# Mutating a nanobody against a Trm112 family protein

The target is a Trm112 family protein from a Planctomycetota bacterium.

Target sequence: MVEPGDRNPPGGVPELVCPKTHLPLEPVSGELLERLRGLQERGELTTIEGRALDSPLSGAWVRIDGALLYPVIDGIARMVIEDAIALEGEGPAAGE

Starting nanobody, numbered sequentially along the chain: QVQLQESGGGLVQAGSSLRLACAATGSNFSNFPMGWYRQAPGKQRGMVAIISSSGRISYADSVKGRFTISRDNAKNTVYLQMNSLKPEDTATYYCHARDVYSLGSSGDSPSYWGQGTQVTVSS

This is the structural model for those sequences.
């Protein structure tokens, strides 16, 4: 499971990528995080599976095209598609 | 309200360079992820290059090393420098932007497309 290369990181911060597209992710700004928390407080922030998050966002990672977010809960990034939040329209899982 | 206008396309010989520009109006685009996409007849629109608001960049494998995306936030413009053009680069090129900070009451954010500029590369 763990590859040998994982034991020899460079001195820099690891780059997160979307597990589906491999596009890079960035941490969201405080301004965007505040807007996301507002939606969450109103019950209006759901994952692409249609589920509300169980705990308040402590951050998020946005894909560099701006189309998907991966939430951070209690400082832990949830890097699975099922927990992603679509920022476009009805979301990518409209057919499910 | 928000409008994107591409320019710089044309008909060129293989090996030539072109520089596309996408001028944005109706909003301050410094916080928008932006990108270039292309579509050849009979094909799906595909990503060419993406640049985030912080300057993070990704390219399609087919253009790496030949194309360079950049942005000039003072001019509200994103560019695509295309070097060593090949016939397979022939397509309509579209500029795209997403306003991630205009989350609506449903939690979605708007995206915007330009009308496209034609690039034709003859051998």
């Amino acid at each position: 499971m763990v590859e040998p290369g994982d034991r020899n990181p460079p001195g820099g911060v690891p780059e997160l990528v979307c597990p589906k597209t491999h596009l890079p992710l960035e941490p969201v700004s405080g301004e965007l995080l505040e807007r996301l928390r507002g939606l969450q407080e109103r019950g209006e922030l759901t994952t692409i599976e249609g589920r509300a998050l169980d705990s308040p966002l402590s951050g998020a990672w946005v894909r560099i095209d701006g189309a998907l977010l991966y939430p951070v809960i209690d400082g832990i990034a949830r890097m699975v598609i099922e927990d992603a939040i679509a920022l476009e329209g009805e979301g990518p899982a409209a057919g499910e | 309200q928000v409008q994107l206008q591409e320019s710089g396309g044309g008909l060129v010989q293989a090996g030539s360079s072109l520089r596309l520009a996408c001028a944005a109006t109706g909003s301050n685009f410094s916080n928008f992820p932006m990108g270039w996409y292309r579509q050849a007849p009979g094909k799906q629109r595909g990503m060419v290059a993406i640049i985030s608001s912080s300057g993070r960049i990704s390219y399609a494998d087919s253009v790496k090393g030949r194309f360079t995306i950049s942005r000039d936030n003072a001019k509200n413009t994103v560019y695509l420098q295309m070097n060593s053009l090949k016939p397979e680069d022939t397509a309509t090129y579209y500029c795209h932007a997403r306003d991630v900070y205009s989350l609506g009451s449903s939690g979605d954010s708007p995206s915007y497309w330009g009308q496209g500029t034609q690039v034709t590369v003859s051998s």

All structures and binding effects here are predictions from modelled interfaces, not measurements.

## 1. D108V + S109A

In the binder's CDR3, Asp108 rests against target Gly89, while Ser109 hydrogen-bonds to target Leu87 through both backbone and side chain. What happens when both become nonpolar?

The variant is a better predicted binder and becomes the parent, which later variants build on until one improves on it. Val108 keeps the Gly89 contact and Ala109 the backbone bond, while binder Arg98 gains target Ala67 and a hydrogen bond to the Asp65 backbone. Removing a negative charge near target Glu88 may help.

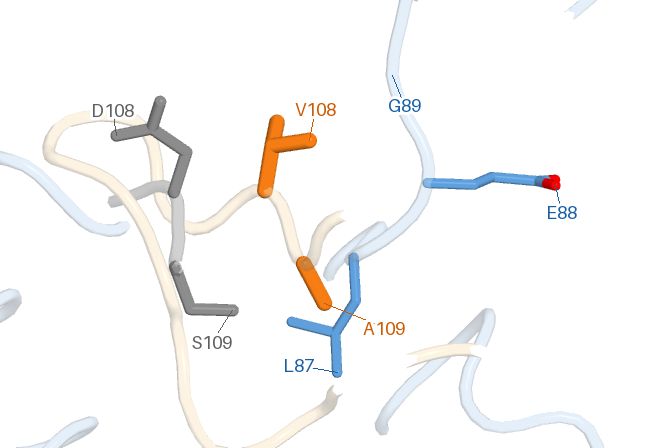
D108V + S109A beside target Leu87, Glu88 and Gly89, with old side chains gray, new ones orange and target residues blue. Each close-up shows one of several predicted models, with close polar atoms joined by dashes; only those that persist from model to model count as bonds in the text.

## 2. S52H + Y101W + S111H

CDR2's Ser52 hydrogen-bonds to target Glu26 and touches Ile64. In CDR3, Tyr101 bonds to target Ser29 and Arg35 and lies against Glu31 and Leu32, while Ser111 has no regular partner. How do larger rings fare?

They are predicted to be strongly deleterious, so the parent stays. His52 and Trp101 still touch the target, but the hydrogen bonds to Glu26 and Ser29 disappear, a plausible cause.

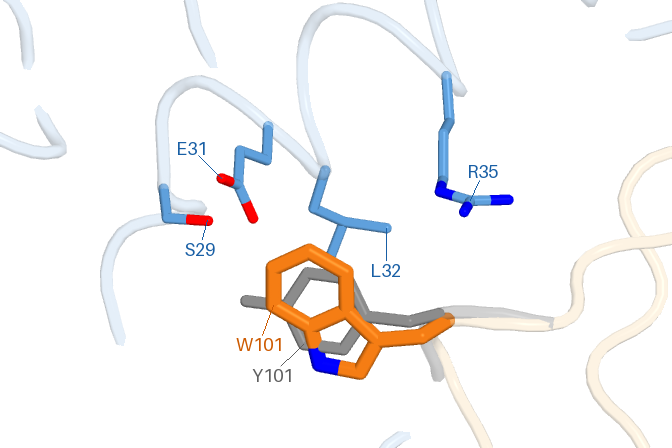
Y101W with target Ser29, Glu31, Leu32 and Arg35.

## 3. G55V + S105G

Gly55 in CDR2 makes no lasting contact, and Ser105 in CDR3 only grazes target Leu39 and Glu44. What follows from adding one side chain and removing the other?

The pair is predicted to be neutral and is not kept. Contacts are essentially unchanged, suggesting that both positions are peripheral.

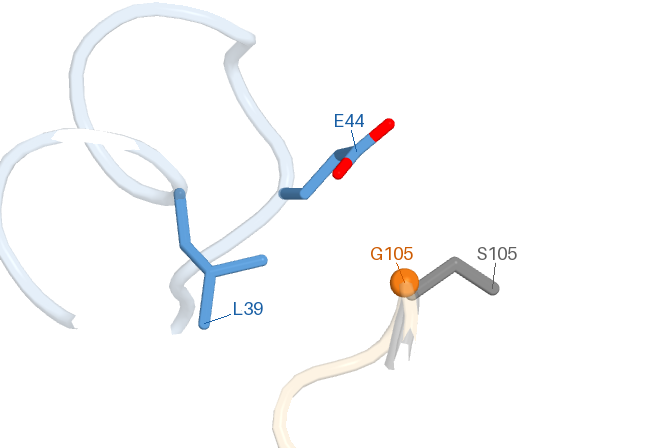
S105G near target Leu39 and Glu44.

## 4. P33T + R56M

Pro33 in CDR1 touches target Asp65. Arg56 in CDR2 forms a salt bridge with target Glu15 and bonds to the Leu25 backbone. How do threonine and methionine compare?

They give a better predicted binder, the new parent. Thr33 stays against Asp65, Met56 lies across target Pro24, Glu26 and Ile64, and binder Ser58 also reaches Ile64. Covering this partly hydrophobic patch may outweigh an exposed salt bridge, though Thr33 could also contribute.

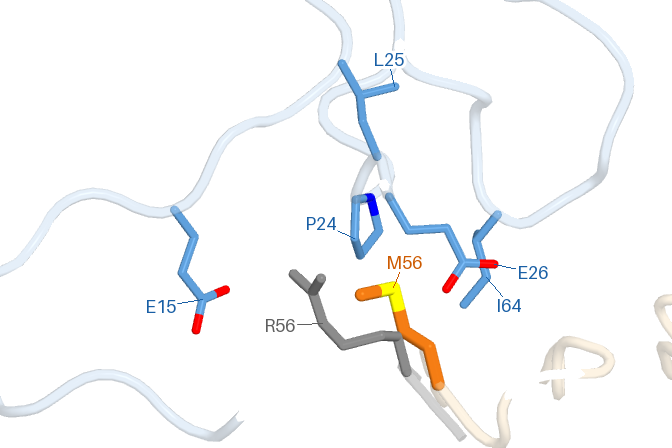
R56M with target Glu15, Pro24, Leu25, Glu26 and Ile64.

## 5. R98N + S105Y

CDR3's Arg98 bonds to the target's Asp65 backbone, contacts Gly66 and Ala67, and forms a salt bridge with Glu88. What if it becomes asparagine while peripheral Ser105 becomes tyrosine?

The result is a poorer predicted binder. Asn98 retains only Gly66, Tyr105 finds no steady partner, and the nanobody moves on the target. Asparagine probably lacks the necessary reach and charge.

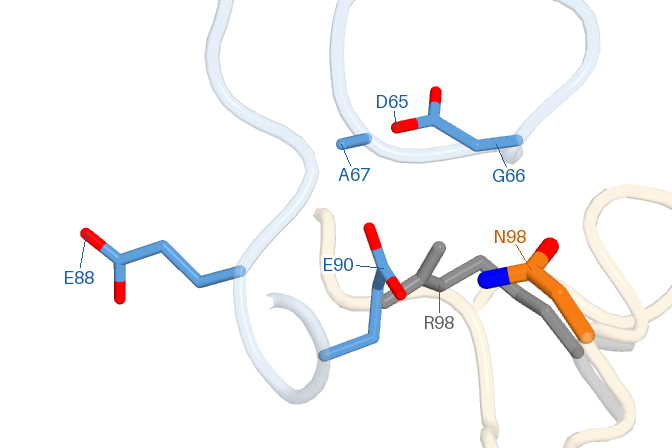
R98N with target Asp65, Gly66, Ala67 and Glu88.

## 6. S54Q + R98K + S105L

Ser54 in CDR2 hydrogen-bonds to target Glu26, Arg98 spans target Asp65 and Glu88, and Ser105 skims Leu39 and Glu44. What do glutamine, lysine and leucine do here?

Together they are predicted to be deleterious. Lys98 preserves the salt bridge but loses Asp65 and Ala67, Gln54 touches Glu26 without bonding, and Leu105 stays marginal. Positive charge alone may not replace arginine's branched hydrogen-bonding group.

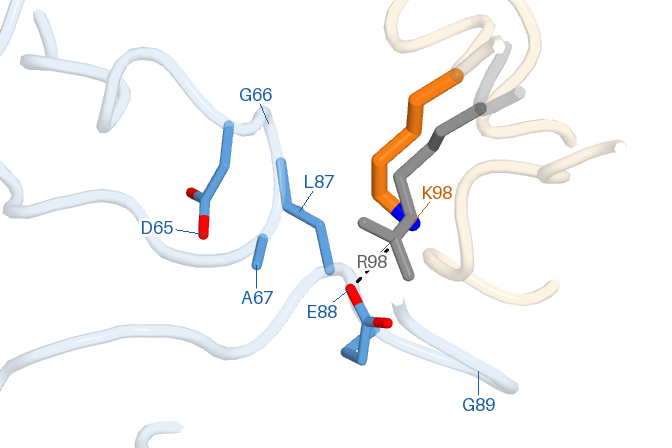
R98K with target Asp65, Gly66, Ala67 and Glu88.

## 7. V100T + S102L + L103W

Within CDR3, Val100 contacts target Leu32 and Gly66, Ser102 has no steady partner, and Leu103 meets the helical target residues Leu32, Leu36 and Leu39. How does this stretch respond to reshaping?

A poorer predicted binder results. Trp103 trades Leu39 for target Leu69 and Leu87, Thr100 only brushes Gly66, and Leu102 stays unengaged. The binder repositions and Arg98 loses its salt bridge, perhaps because of tryptophan's bulk or threonine's polarity.

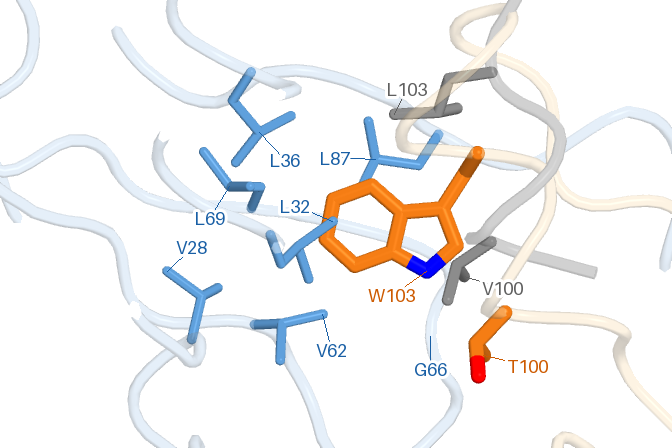
L103W + V100T with target Leu32, Leu36, Gly66, Leu69 and Leu87.

## 8. S54D + S105D + V108T

Ser54 bonds to target Glu26, Ser105 lies near target Glu44, and Val108 rests on target Glu88 and Gly89. What is the effect of two aspartates and a threonine?

It is predicted to be strongly deleterious. Asp54 puts a negative charge beside Glu26, probably replacing a hydrogen bond with repulsion. Asp105 remains near acidic Glu44, and Thr108 contacts target Leu87 instead of its former partners.

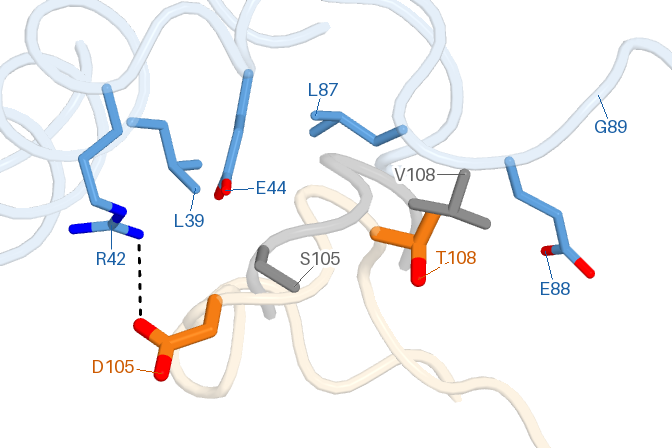
V108T + S105D with target Leu39, Arg42, Glu44, Leu87, Glu88 and Gly89.

## 9. S58P + L103T + G107F

CDR2's Ser58 touches target Pro24 and Ile64. In CDR3, Leu103 meets the target's helical leucines and Gly107 grazes Leu39, Ala86 and Leu87. How does this combination fare?

It is a much poorer predicted binder. Pro58 adds target Leu23 and Phe107 leans on Leu87, but Thr103 hardly reaches the helix. The binder shifts, breaking the Ser52 bond to target Glu26. Lost hydrophobic contact and a crowded loop are both plausible causes.

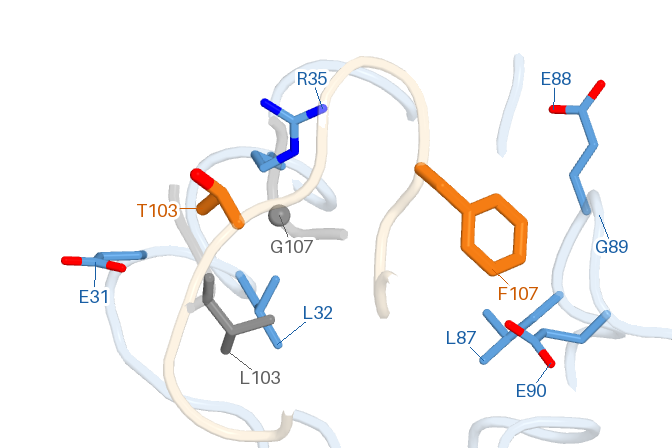
G107F + L103T near target Leu32, Arg35 and Leu87, with the old binder superposed on the new pose.

## 10. R98E + A109S

Arg98 engages target Asp65 and Glu88, and Ala109 pairs backbones with target Leu87. What happens when the charge at 98 is reversed and serine returns to 109?

The change is predicted to be strongly deleterious, and no reliable binding arrangement emerges. Since the starting design accommodates Ser109, the likelier cause is Glu98 facing acidic target residues.

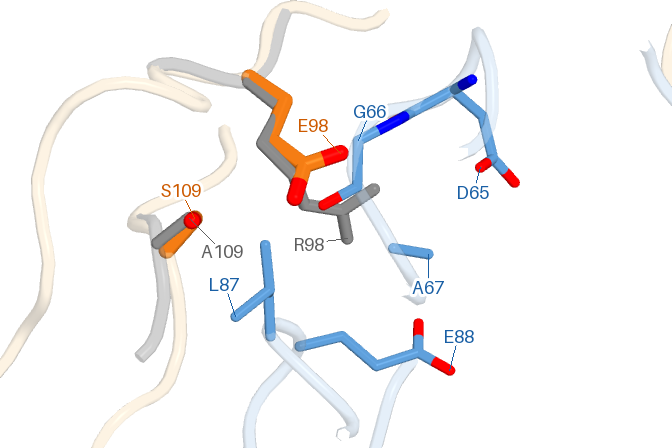
R98E + A109S laid onto the parent's pose, with target Asp65, Leu87 and Glu88.

## 11. R98E + S102A

What if the same reversal, at the arginine that engages target Asp65 and Glu88, accompanies alanine at the unengaged Ser102?

This too is a much poorer predicted binder that cannot be placed with confidence. R98E is common to both variants, strengthening the case for charge repulsion.

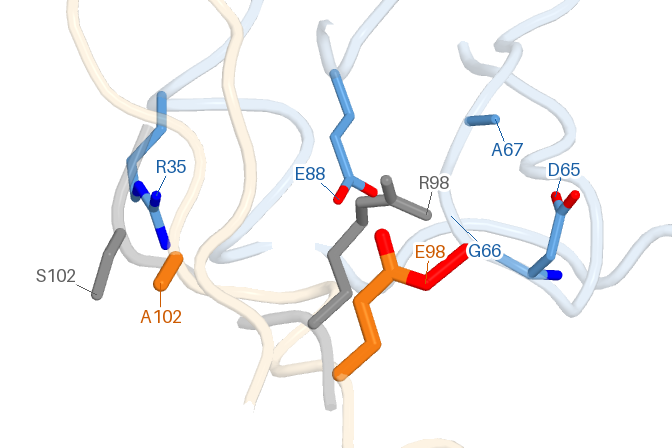
R98E + S102A with target Arg35, Asp65, Gly66 and Glu88.

## 12. S54R + R98F + V108F

Ser54 bonds to target Glu26, Arg98 to target Asp65 and Glu88, and Val108 touches Glu88 and Gly89. What do an arginine and two phenylalanines offer?

They are predicted to be strongly deleterious. Arg54 bonds to the target's Pro27 backbone instead of Glu26, and both rings contact Leu87 and Glu88. That packing apparently cannot repay the lost polar interactions.

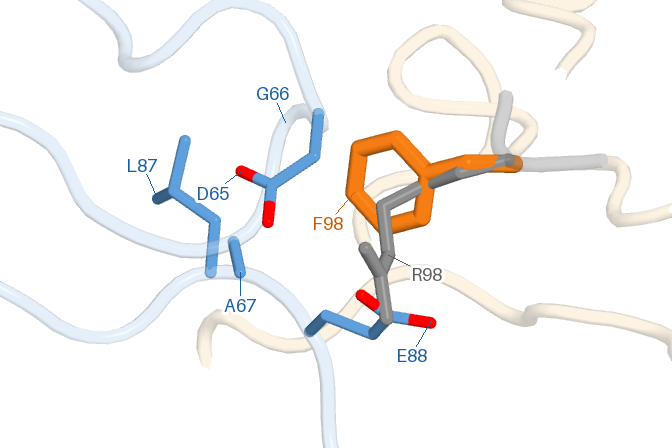
R98F with target Asp65, Gly66, Leu87 and Glu88.

## 13. I50Q + Y101V + G107F

Ile50 in CDR2 lies against target Ile64 and Asp65, Tyr101 bonds through its backbone to target Arg35, and Gly107 skims Leu39, Ala86 and Leu87. How does replacing them turn out?

The variant is a much poorer predicted binder. Gln50 keeps the same neighbours, Val101 touches target Glu31 but loses the Arg35 bond, and Phe107 reaches target Glu44, Leu45 and Ile85. A polar group against Ile64 or the loss of glycine's flexibility may also cost.

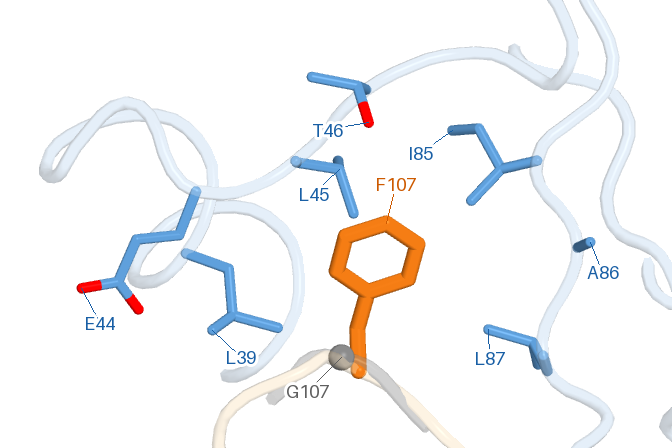
G107F with target Leu39, Glu44, Leu45 and Ile85.

## 14. S52F + S58I + A109H

Ser52 bonds to target Glu26, Ser58 touches target Pro24 and Ile64, and Ala109 pairs with the Leu87 backbone. What if all three grow?

Enlarging them is predicted to be strongly deleterious. The model gives no dependable complex, so contacts cannot explain the result, though crowding and the missing Ser52 hydroxyl are candidates.

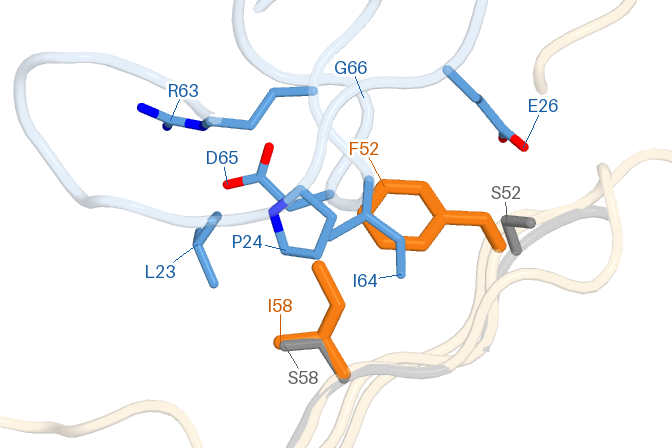
S52F + S58I laid onto the parent's pose, with target Pro24, Glu26 and Ile64.

## 15. R98S + S102D

Arg98 reaches target Asp65, Gly66, Ala67 and Glu88, whereas Ser102 has no regular partner. How do serine and aspartate serve in their places?

They make a poorer predicted binder. Ser98 scarcely meets the target, and Asp102 only brushes target Arg35. Binder Ser111 gains a hydrogen bond to Glu88, seemingly too little to replace arginine's interactions.

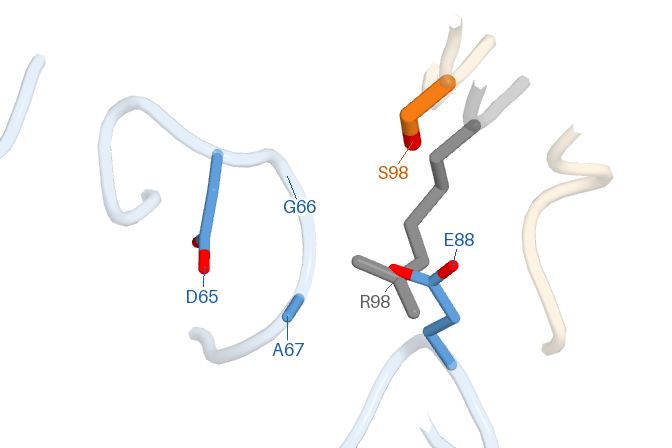
R98S with target Asp65, Gly66, Ala67 and Glu88.

## 16. G107V + A109F

Gly107 lightly touches target Leu39, Ala86 and Leu87, and Ala109 bonds to the Leu87 backbone. What does extra hydrophobic bulk do?

It is predicted to be strongly deleterious. Val107 meets Leu39 and Phe109 contacts target Leu32, Val62, Gly66 and Leu87, but the backbone bond is gone. Binder Thr33 and Ser58 lose contacts as the nanobody moves, suggesting that the bulk levers it out of place.

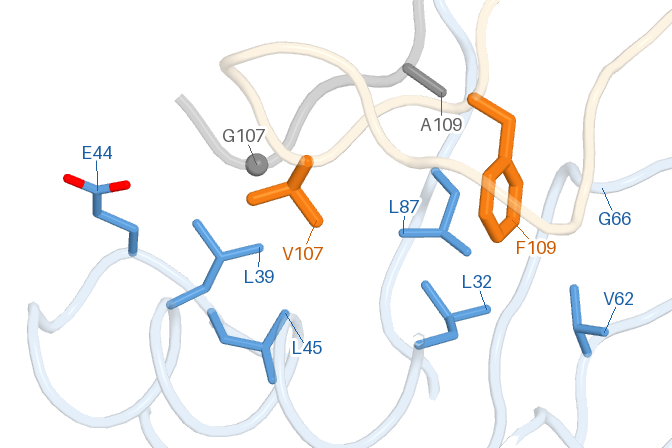
A109F + G107V with target Leu32, Leu39, Val62, Gly66 and Leu87.

## 17. S54G + M56L + A109R

Ser54 bonds to target Glu26, Met56 covers target Pro24, Glu26 and Ile64, and Ala109 pairs with Leu87. How do glycine, leucine and arginine compare?

They yield a much poorer predicted binder in an altered orientation. Gly54 loses contact, Leu56 exchanges Pro24 and Ile64 for target Pro14, and Arg109 gives up the backbone bond. Weakening both CDR2 and CDR3 probably outweighs a new salt bridge from binder Arg45 to target Glu96.

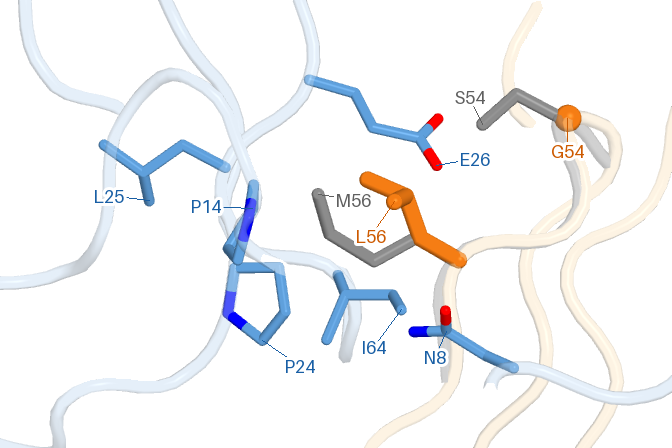
M56L + S54G near target Pro14, Pro24, Glu26 and Ile64, with the old binder superposed on the new pose.

## 18. S58T + L103I + S106G

Ser58 touches target Pro24 and Ile64, Leu103 meets target Leu32, Leu36 and Leu39, and Ser106 in CDR3 has no steady partner. What comes of these substitutions?

They are predicted to be beneficial, and this variant becomes the parent. Thr58 keeps its neighbours, Ile103 settles against target Arg35 and Leu39, and the Gly106 backbone hydrogen-bonds to target Glu44. Glycine may let the loop bend toward Glu44, although no mutation is tested alone.

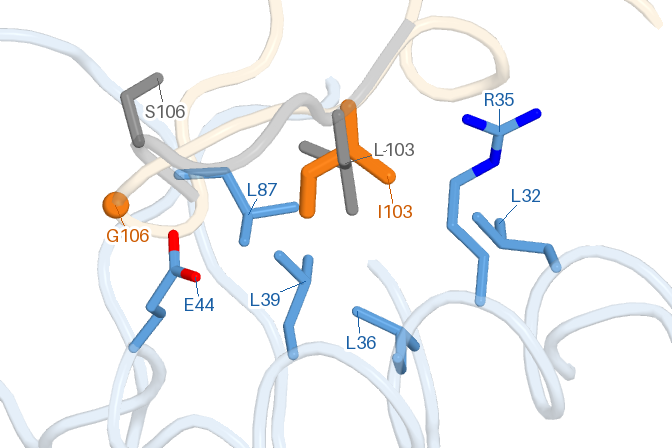
L103I + S106G with target Leu32, Arg35, Leu36, Leu39 and Glu44.

## 19. I50D + R98K + V108N

In this parent, Ile50 contacts target Ile64 and Asp65, Arg98 bonds to the Asp65 backbone and touches Gly66 and Ala67, and Val108 rests on Gly89. What do aspartate, lysine and asparagine bring?

The variant is a much poorer predicted binder and is set aside. Asp50 loses Ile64 and sits against acidic Asp65, Lys98 loses the backbone bond, and Asn108 only skims target Glu88. Binder Thr33 and Gly106 also lose hydrogen bonds. Repulsion and weaker packing probably combine.

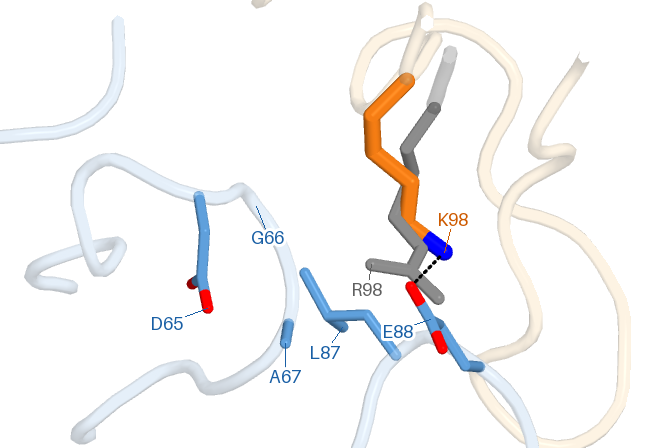
R98K with target Asp65, Gly66, Ala67, Leu87 and Glu88.

## The final design and what the target wants

Variant 18 is the best overall and a much better predicted binder than the start. It carries P33T + R56M + S58T + L103I + S106G + D108V + S109A.

Final sequence: QVQLQESGGGLVQAGSSLRLACAATGSNFSNFTMGWYRQAPGKQRGMVAIISSSGMITYADSVKGRFTISRDNAKNTVYLQMNSLKPEDTATYYCHARDVYSIGSGGVAPSYWGQGTQVTVSS

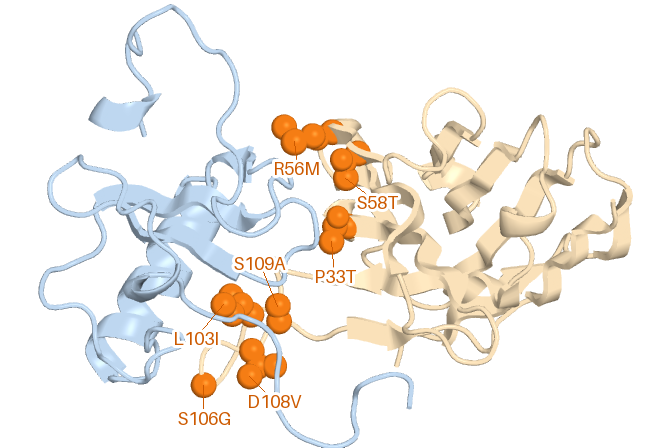
The final complex, with the target pale blue, the binder pale orange and side chains that differ from the start as orange spheres.

Because mutations come in groups, preferences at single positions are inferences. The predictions favor arginine at binder position 98, bonding to the target's Asp65 backbone near Glu88; every variant that replaces it ranks lower. They also favor serines at 52 and 54 as hydrogen-bond donors to target Glu26. Around target Ile64, binder Ile50, Met56 and Thr58 supply nonpolar surface, and Thr33 bonds to the backbone.

In CDR3, the predictions favor Val100 and Tyr101 against target Leu32, and a medium aliphatic side chain at 103 against Leu39. The loop fares best with glycines at 106 and 107, valine at 108, and a small residue at 109 that allows backbone pairing with target Leu87.

The predictions disfavor acidic side chains at binder positions 50, 54 and 98, which face acidic target residues, and bulk at 52, 107 and 109. Extra packing seldom appears to repay a broken hydrogen bond at these anchors.